The target is the YchJ-like middle NTF2-like domain-containing protein from Arcobacter.

Target sequence: MAYNEHAACPCGSKKSYKNCCKIFHEGKYPQTAVELMKSRFSAFVVGNIDYIISTTHEDNIEYSENKSKWREDLQNVISSNDFYSLEILDFIDGKEESYVTFKVGIKQRGLDVSFTEKSKFLKIDGKWLYRSGEFLDD

Starting binder: MFAIVQLKIPVLKKLAKILRKMIKENPGSEKAEKLEKLLEYVESELKMAEEELEEMKKKKKKKKKQ

Predicted starting complex, target first:
Amino acid sequence: MAYNEHAACPCGSKKSYKNCCKIFHEGKYPQTAVELMKSRFSAFVVGNIDYIISTTHEDNIEYSENKSKWREDLQNVISSNDFYSLEILDFIDGKEESYVTFKVGIKQRGLDVSFTEKSKFLKIDGKWLYRSGEFLDD
Amino acid sequence: MFAIVQLKIPVLKKLAKILRKMIKENPGSEKAEKLEKLLEYVESELKMAEEELEEMKKKKKKKKKQ
Repeated sequence: MAYNEHAACPCGSKKSYKNCCKIFHEGKYPQTAVELMKSRFSAFVVGNIDYIISTTHEDNIEYSENKSKWREDLQNVISSNDFYSLEILDFIDGKEESYVTFKVGIKQRGLDVSFTEKSKFLKIDGKWLYRSGEFLDD
Repeated sequence: MFAIVQLKIPVLKKLAKILRKMIKENPGSEKAEKLEKLLEYVESELKMAEEELEEMKKKKKKKKKQ
């Protein structure tokens, strides 16, 4: 799981991973829902499963008290998909509730299965958490 | 972004769409026959994923109300 920290950040910021999303993976809290979403995308690319779990709202449909199973399922998602791009399409930035619409570039076994999601984020005790996602038809 | 079960659904929908296009481009061929079997598998997996999501929603609703 040793992503090259000097390589470009997966989120597309043009900064290195070390100077971009790694900061959040190492403990700084994202200040906006967009920052959280970008850092979660990077976590899927670099394989930081604990970050994905810790930034998931407890009311998310996928939230599980069975952490062992949850980690296993996330590992399978990460190993089965090539997450190659992230494009922010729109956002609605609220004080306690925000939405980000994005297109994720994904290949599975060489087939491009990219999709668009509108994600909902909630701010709980000053921290943004991923609440839910809605898939949008192209 | 990226719920485990929810990710399966859009990915499987895209795979099904790709397969339908490939079948249409190769009508009545041996390749199309193989692709139709794969499409049936993908559509079955999609139905299962959609049912799993609905069951997860039902379990979450019951626990929140108790």

All structures here are predictions, and computation rather than experiment decides whether a mutation strengthens, weakens or maintains binding.

The first mutant combines M1S, F2W, A3D and K14W, and it underperforms the starting design in silico. No reliable bound structure emerges. Originally, the binder's Met1 and Phe2 sit among the target's aromatic residues, including Phe41 and Phe44, Ala3 touches the target's Glu62, and Lys14 pairs with its Asp138. Serine may leave the aromatic pocket underfilled and aspartate may repel Glu62, but the mutations cannot be judged separately.

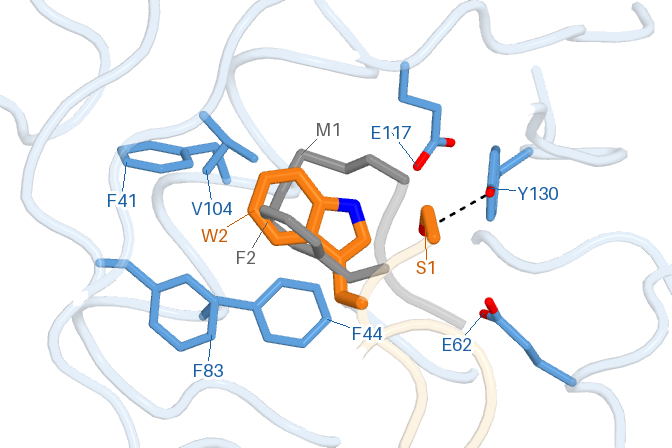
F2W and M1S near the target's Phe41, Phe44 and Phe83, with old side chains gray, new ones orange and target residues blue. Dashes in these pictures mark polar contacts in a single prediction; the text goes by what most predictions agree on, which may be fewer bonds.

L7K, in the binder's first helix, performs about as well as the starting design. Leucine rests on the target's Phe115. Lysine keeps that contact, reaches Phe135, forms a salt bridge with Glu117 and hydrogen-bonds to Tyr130. The cost of partly burying a charge may cancel these gains. Leu7 stays.

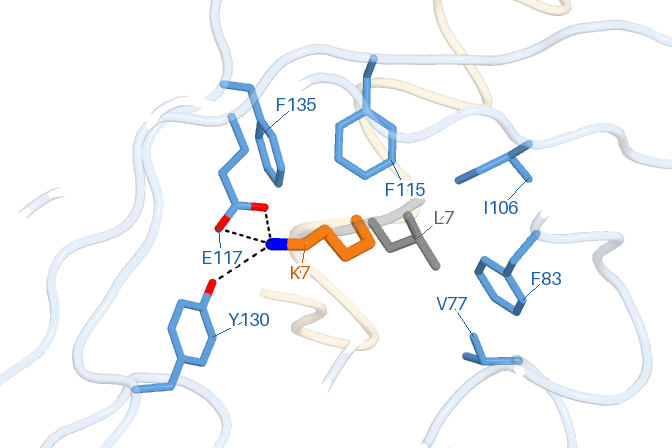
L7K beside the target's Phe115, Glu117, Tyr130 and Phe135.

Together, A3K, L7K, V11D and K14D underperform the starting design, with no dependable placement on the target. Since L7K is tolerated alone, suspicion falls on the others or on the combination. The binder's Val11 and Lys14 both lean on the target's Val113, a surface likely ill suited to aspartate, and K14D also reverses the charge that pairs with the target's Asp138.

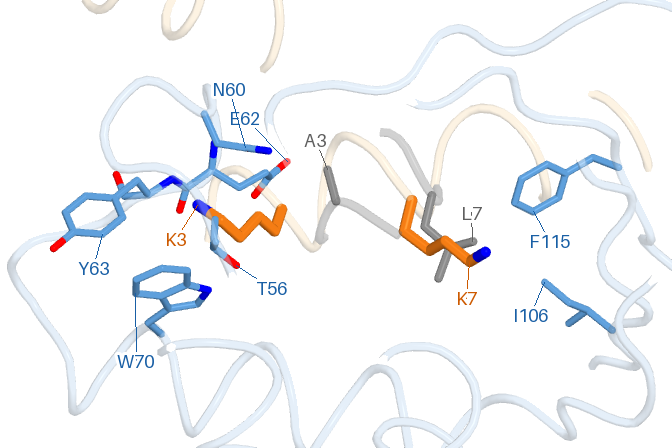
L7K and A3K laid onto the earlier design's pose, near the target's Glu62, Trp70 and Phe115.

With P10L, the binder outperforms the starting design in silico. Proline and leucine both contact the target's Phe115 and Phe135. Leucine may cover these rings better, and it restores a backbone NH that proline lacks, which could steady the first helix. This mutant becomes the best design so far.

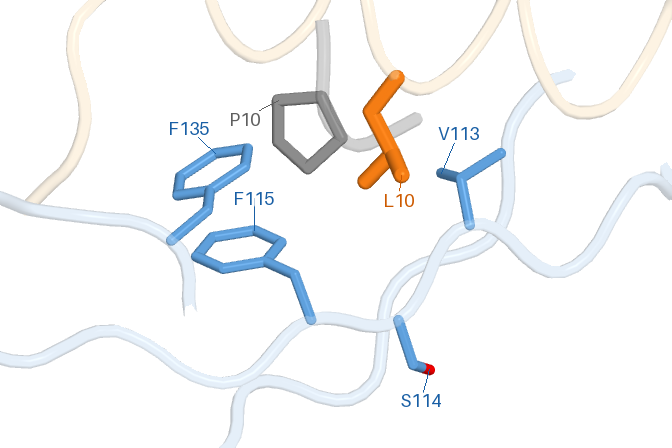
P10L against the target's Phe115 and Phe135.

Adding I4V, Q6R, V11I and M56K gives a mutant that outperforms the P10L design. The binder's Val4 keeps isoleucine's contacts with the target's Glu62, Asp73, Leu74 and Val77. Arg6 stays on the target's Phe135 and adds a hydrogen bond to its Gly133 backbone, while Ile11 extends to its Ile106. In the binder's second helix, Lys56 touches the target's Ile61 as methionine did. The credit cannot be divided, and all four mutations are carried forward.

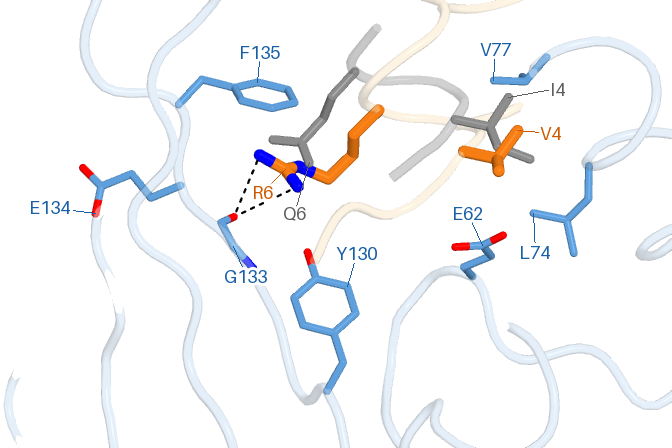
I4V and Q6R with the target's Glu62, Leu74, Val77, Gly133 and Phe135.

L15N underperforms the best design so far. The binder's Leu15 lies against Gln108, Leu111 and Val113 of a target loop, whereas asparagine offers only a hydrogen bond to Gln108. An exposed hydrogen bond, competing with water, is probably poor compensation for the lost hydrophobic contact. Leucine is retained.

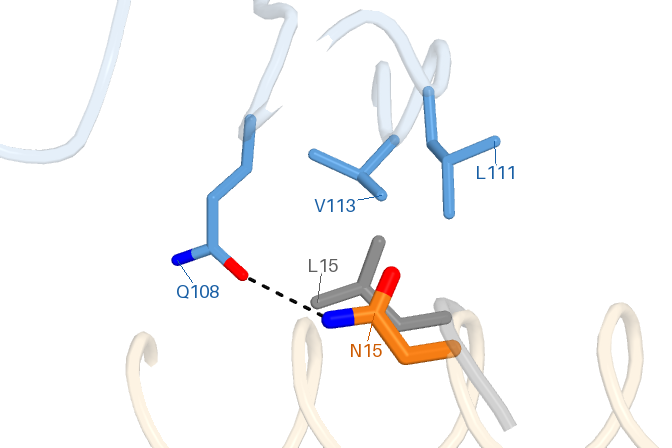
L15N facing the target's Gln108, Leu111 and Val113.

The E52M mutant also underperforms in silico. In the binder's second helix, Glu52 forms a salt bridge with the target's Lys69, although it also lies near the like-charged Asp73. Methionine makes no lasting contact with the target. The attraction seems to be worth more than the repulsion costs, and Glu52 stays.

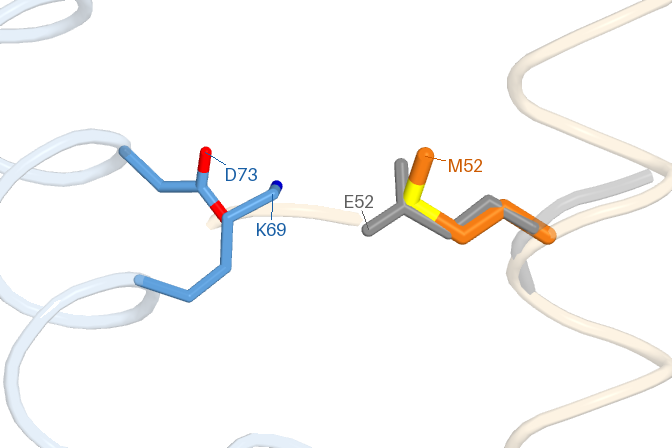
E52M near the target's Lys69 and Asp73.

Combining R6F, L7A, K56H and K60E underperforms the best design so far by a wide margin. The binder's Phe6 keeps the contact with the target's Phe135 but loses the bond to Gly133, and Ala7 hardly reaches the target's Phe115. His56 gains a hydrogen bond to the target's Ile61 backbone, while Glu60 gives up lysine's bond to Asn60 and only grazes Asp59 and Ile61. Thinner packing and an acid beside an acidic target loop are plausible causes, though neither is isolated.

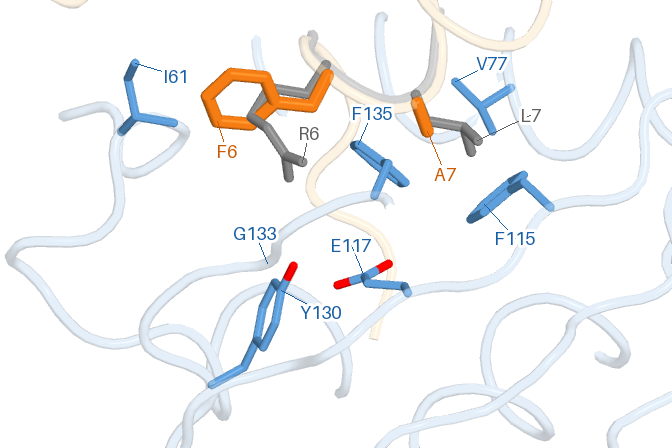
R6F and L7A near the target's Phe115, Gly133 and Phe135.

V4I with R6K underperforms, conservative as both mutations are. The binder's Ile4 touches the same target residues as valine, and Lys6 reproduces arginine's contacts with the target's Gly133 and Phe135. Farther off, the binder's Met1 loses the target's Met37 and Arg40 and gains Phe83. The local contacts do not explain the decline, and Val4 and Arg6 remain.

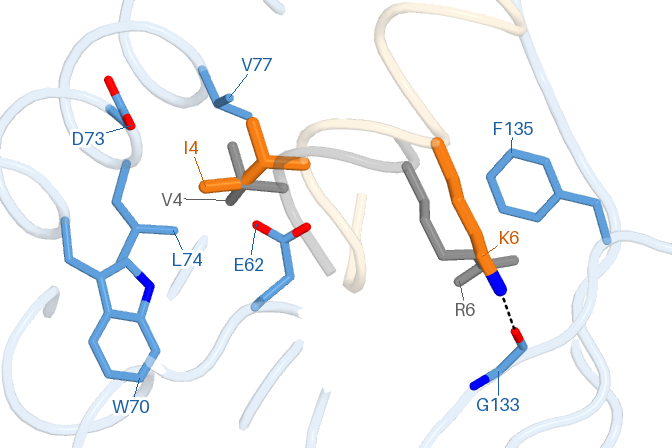
V4I and R6K with the target's Glu62, Leu74, Val77, Gly133 and Phe135.

L12N and L38F together outperform the best design so far in silico. Position 12, in the first helix, has no persistent target contact with either side chain. In the second helix, Phe38 rests on the target's Arg109, as leucine did. An aromatic ring can interact favorably with arginine's flat, charged end, but the contacts do not establish this, and Asn12 could contribute indirectly. Both mutations are kept.

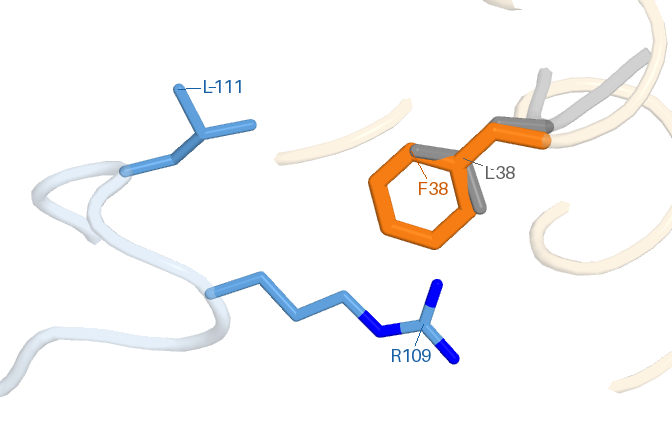
L38F beside the target's Arg109 and Leu111.

E40A leaves predicted performance essentially unchanged. Neither glutamate nor alanine at this second-helix position engages the target, and both suit a helix, so the exchange probably matters little. The binder keeps Glu40.

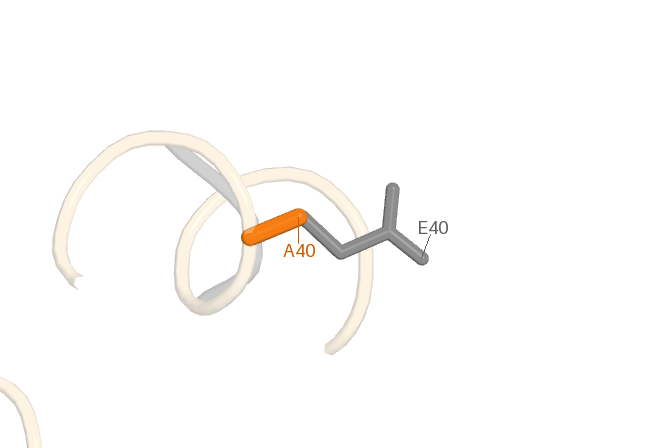
E40A, with no target residue close enough to be drawn.

S29T likewise matches the best design so far. The position lies in the loop between the binder's helices, where neither small hydroxyl side chain holds a contact with the target. A few contacts shift elsewhere without a net effect, and the mutation is not adopted.

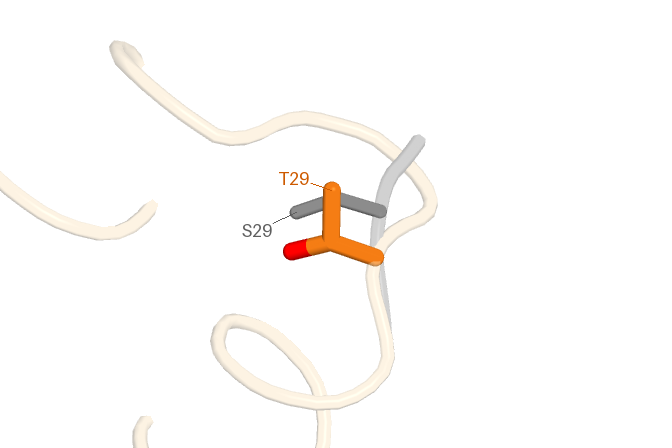
S29T, with no target residue near enough to appear.

The F2L and V5I mutant performs on a par with the best design so far. The binder's Phe2 contacts the target's Phe44, Phe83 and Phe115, whereas leucine turns to Glu117, Tyr130, Gly133 and Phe135, preserving the backbone hydrogen bonds to Glu117 and Tyr130. The binder's Met1 picks up the target's Phe83 and Val104, and Ile5 adds packing on its Glu62. The N-terminus seems able to rearrange its hydrophobic groups at little cost. Neither mutation is kept.

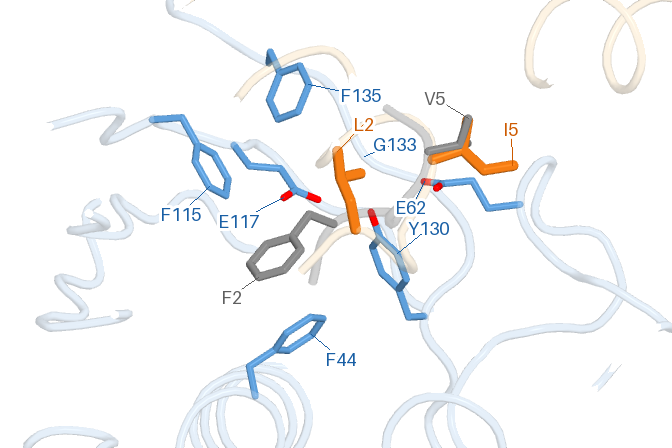
F2L and V5I among the target's Phe44, Glu62, Phe115, Tyr130 and Phe135.

K57M makes no appreciable difference in silico. Lysine and methionine at this second-helix position both just brush the target's Ile61, probably too lightly for added hydrophobicity to pay. Lys57 stays.

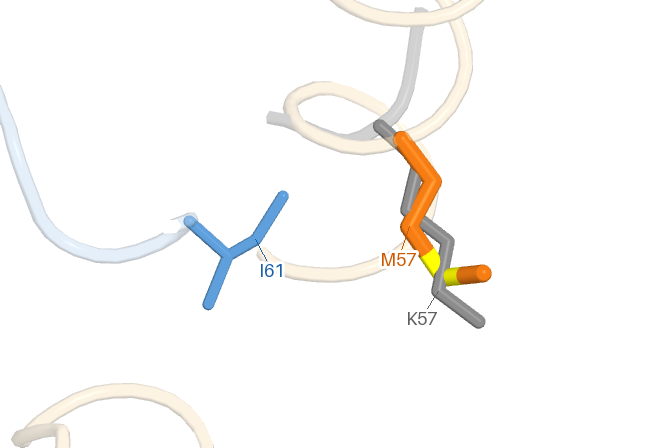
K57M near the target's Ile61.

Pairing M1Y with A3K underperforms the best design so far. The binder's Tyr1 still reaches the target's Phe41 and Phe102 and adds Phe44, but it leaves Met37 and Arg40, and its backbone bonds to Glu117 instead of Arg40. Lys3 touches more of the target than alanine, yet loses the backbone bond to Tyr130, while the binder's Val4 slips off the target's Glu62 side chain and Val77. The larger residues may push the N-terminus out of its preferred position, so both are dropped.

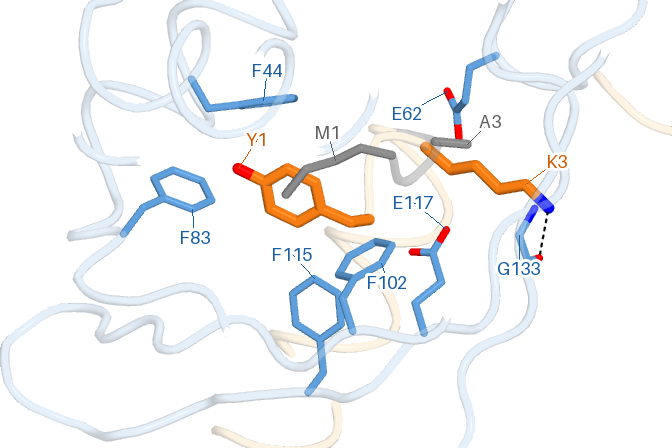
M1Y and A3K near the target's Phe44, Glu62, Phe102 and Glu117, with the old binder laid onto the new pose.

A mutant carrying R6E, F38W, K57M and K61G comes out about level with the best design so far. The binder's Glu6 loses arginine's contact with the target's Phe135, while Trp38 keeps the target's Arg109 and extends to Leu111. Met57 still skims the target's Ile61, and the binder's position 61 remains out of contact. Gains and losses may offset one another, but arginine at position 6 does not appear indispensable. None of these is carried forward.

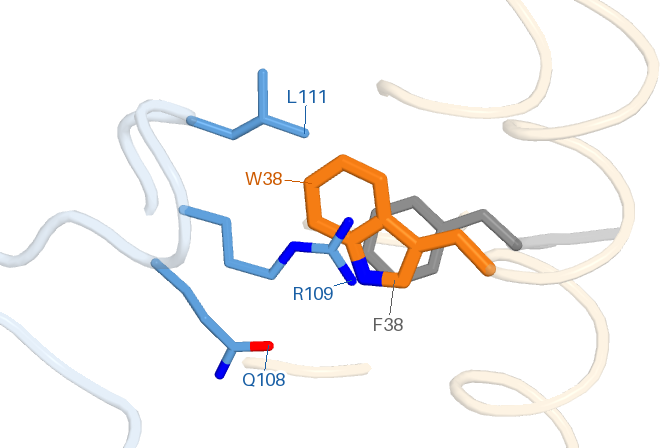
F38W beside the target's Gln108, Arg109 and Leu111.

With M1F, L10V, K57Y and K60H, predicted performance again holds steady. The binder's Phe1 keeps the backbone bond to the target's Arg40 and takes over Phe44 and Phe83, which the binder's Phe2 vacates. Val10 retains the target's Phe115 and Phe135. Tyr57 and His60 both rest on the target's Ile61, though histidine lacks lysine's hydrogen bonds to the Glu58 and Asn60 backbones. These look like even trades, and the best design so far stands.

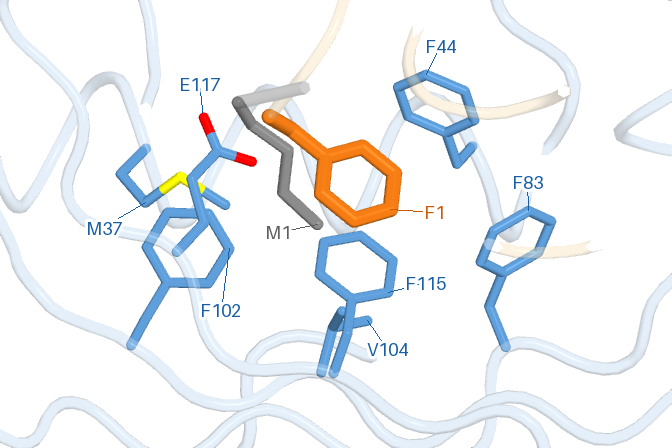
M1F among the target's Phe44, Phe83, Phe102 and Val104.

The combination of V5S, L7Y, L10I and K56Q underperforms in silico. The binder's Ser5 adds a hydrogen bond to the target's Glu62, and Tyr7 keeps the target's Phe115 while reaching Val77 and bonding to Asn81. Ile10 and Gln56 keep their predecessors' partners. Meanwhile, the binder's Met1 loses the target's Met37 and Arg40. Serine and isoleucine favor helices less than leucine does, which may matter in this helix, but the contacts identify no single cause.

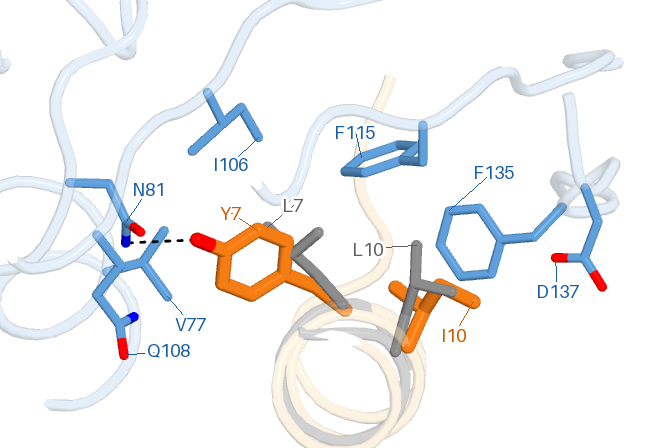
L7Y and L10I near the target's Val77, Asn81, Phe115 and Phe135.

The best design overall carries I4V, Q6R, P10L, V11I, L12N, L38F and M56K. It far outperforms the starting design in silico, and its interface is predicted with confidence.

Final binder: MFAVVRLKILINKKLAKILRKMIKENPGSEKAEKLEKFLEYVESELKMAEEELEEKKKKKKKKKKQ

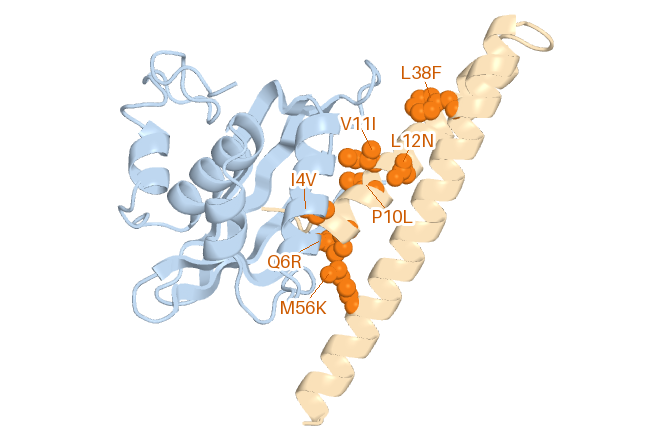
The final complex, with the target pale blue, the binder pale orange and the side chains that differ from the start as orange spheres.

For this target, the predictions favor a binder whose N-terminus puts hydrophobic side chains at positions 1 and 2 into the pocket lined by the target's Phe41, Phe44, Phe83 and Phe102. Methionine and phenylalanine serve well, and phenylalanine at 1 or leucine at 2 is tolerated in combination. Backbone hydrogen bonds from the binder's first five residues to the target's Arg40, Glu62, Glu117 and Tyr130 hold this segment in the model, with a small alanine at 3 and a valine at 4 against the target's Leu74 and Val77.

Along the first helix, the predictions favor aliphatic coverage of the target's Phe115, Phe135, Val113 and Leu111 by the binder's Leu7, Leu10, Ile11 and Leu15, with Lys14 pairing with the target's Asp137. Single mutations give the clearest support to leucine at 10 and 15, and to glutamate at 52 opposite the target's Lys69. The second helix also offers an aromatic ring at 38 to the target's Arg109, and lysines at 56 and 60 to the loop around its Ile61. The binder's positions 29, 40 and 57 appear permissive.

The predictions argue against proline at 10, a short polar residue at 15 and removal of the acid at 52. Less certainly, because they appear only in combinations, they disfavor serine at 1, charged residues at 3, alanine at 7 and acids at 11, 14 or 60. Extra hydrogen bonds alone are no assurance of better predicted binding.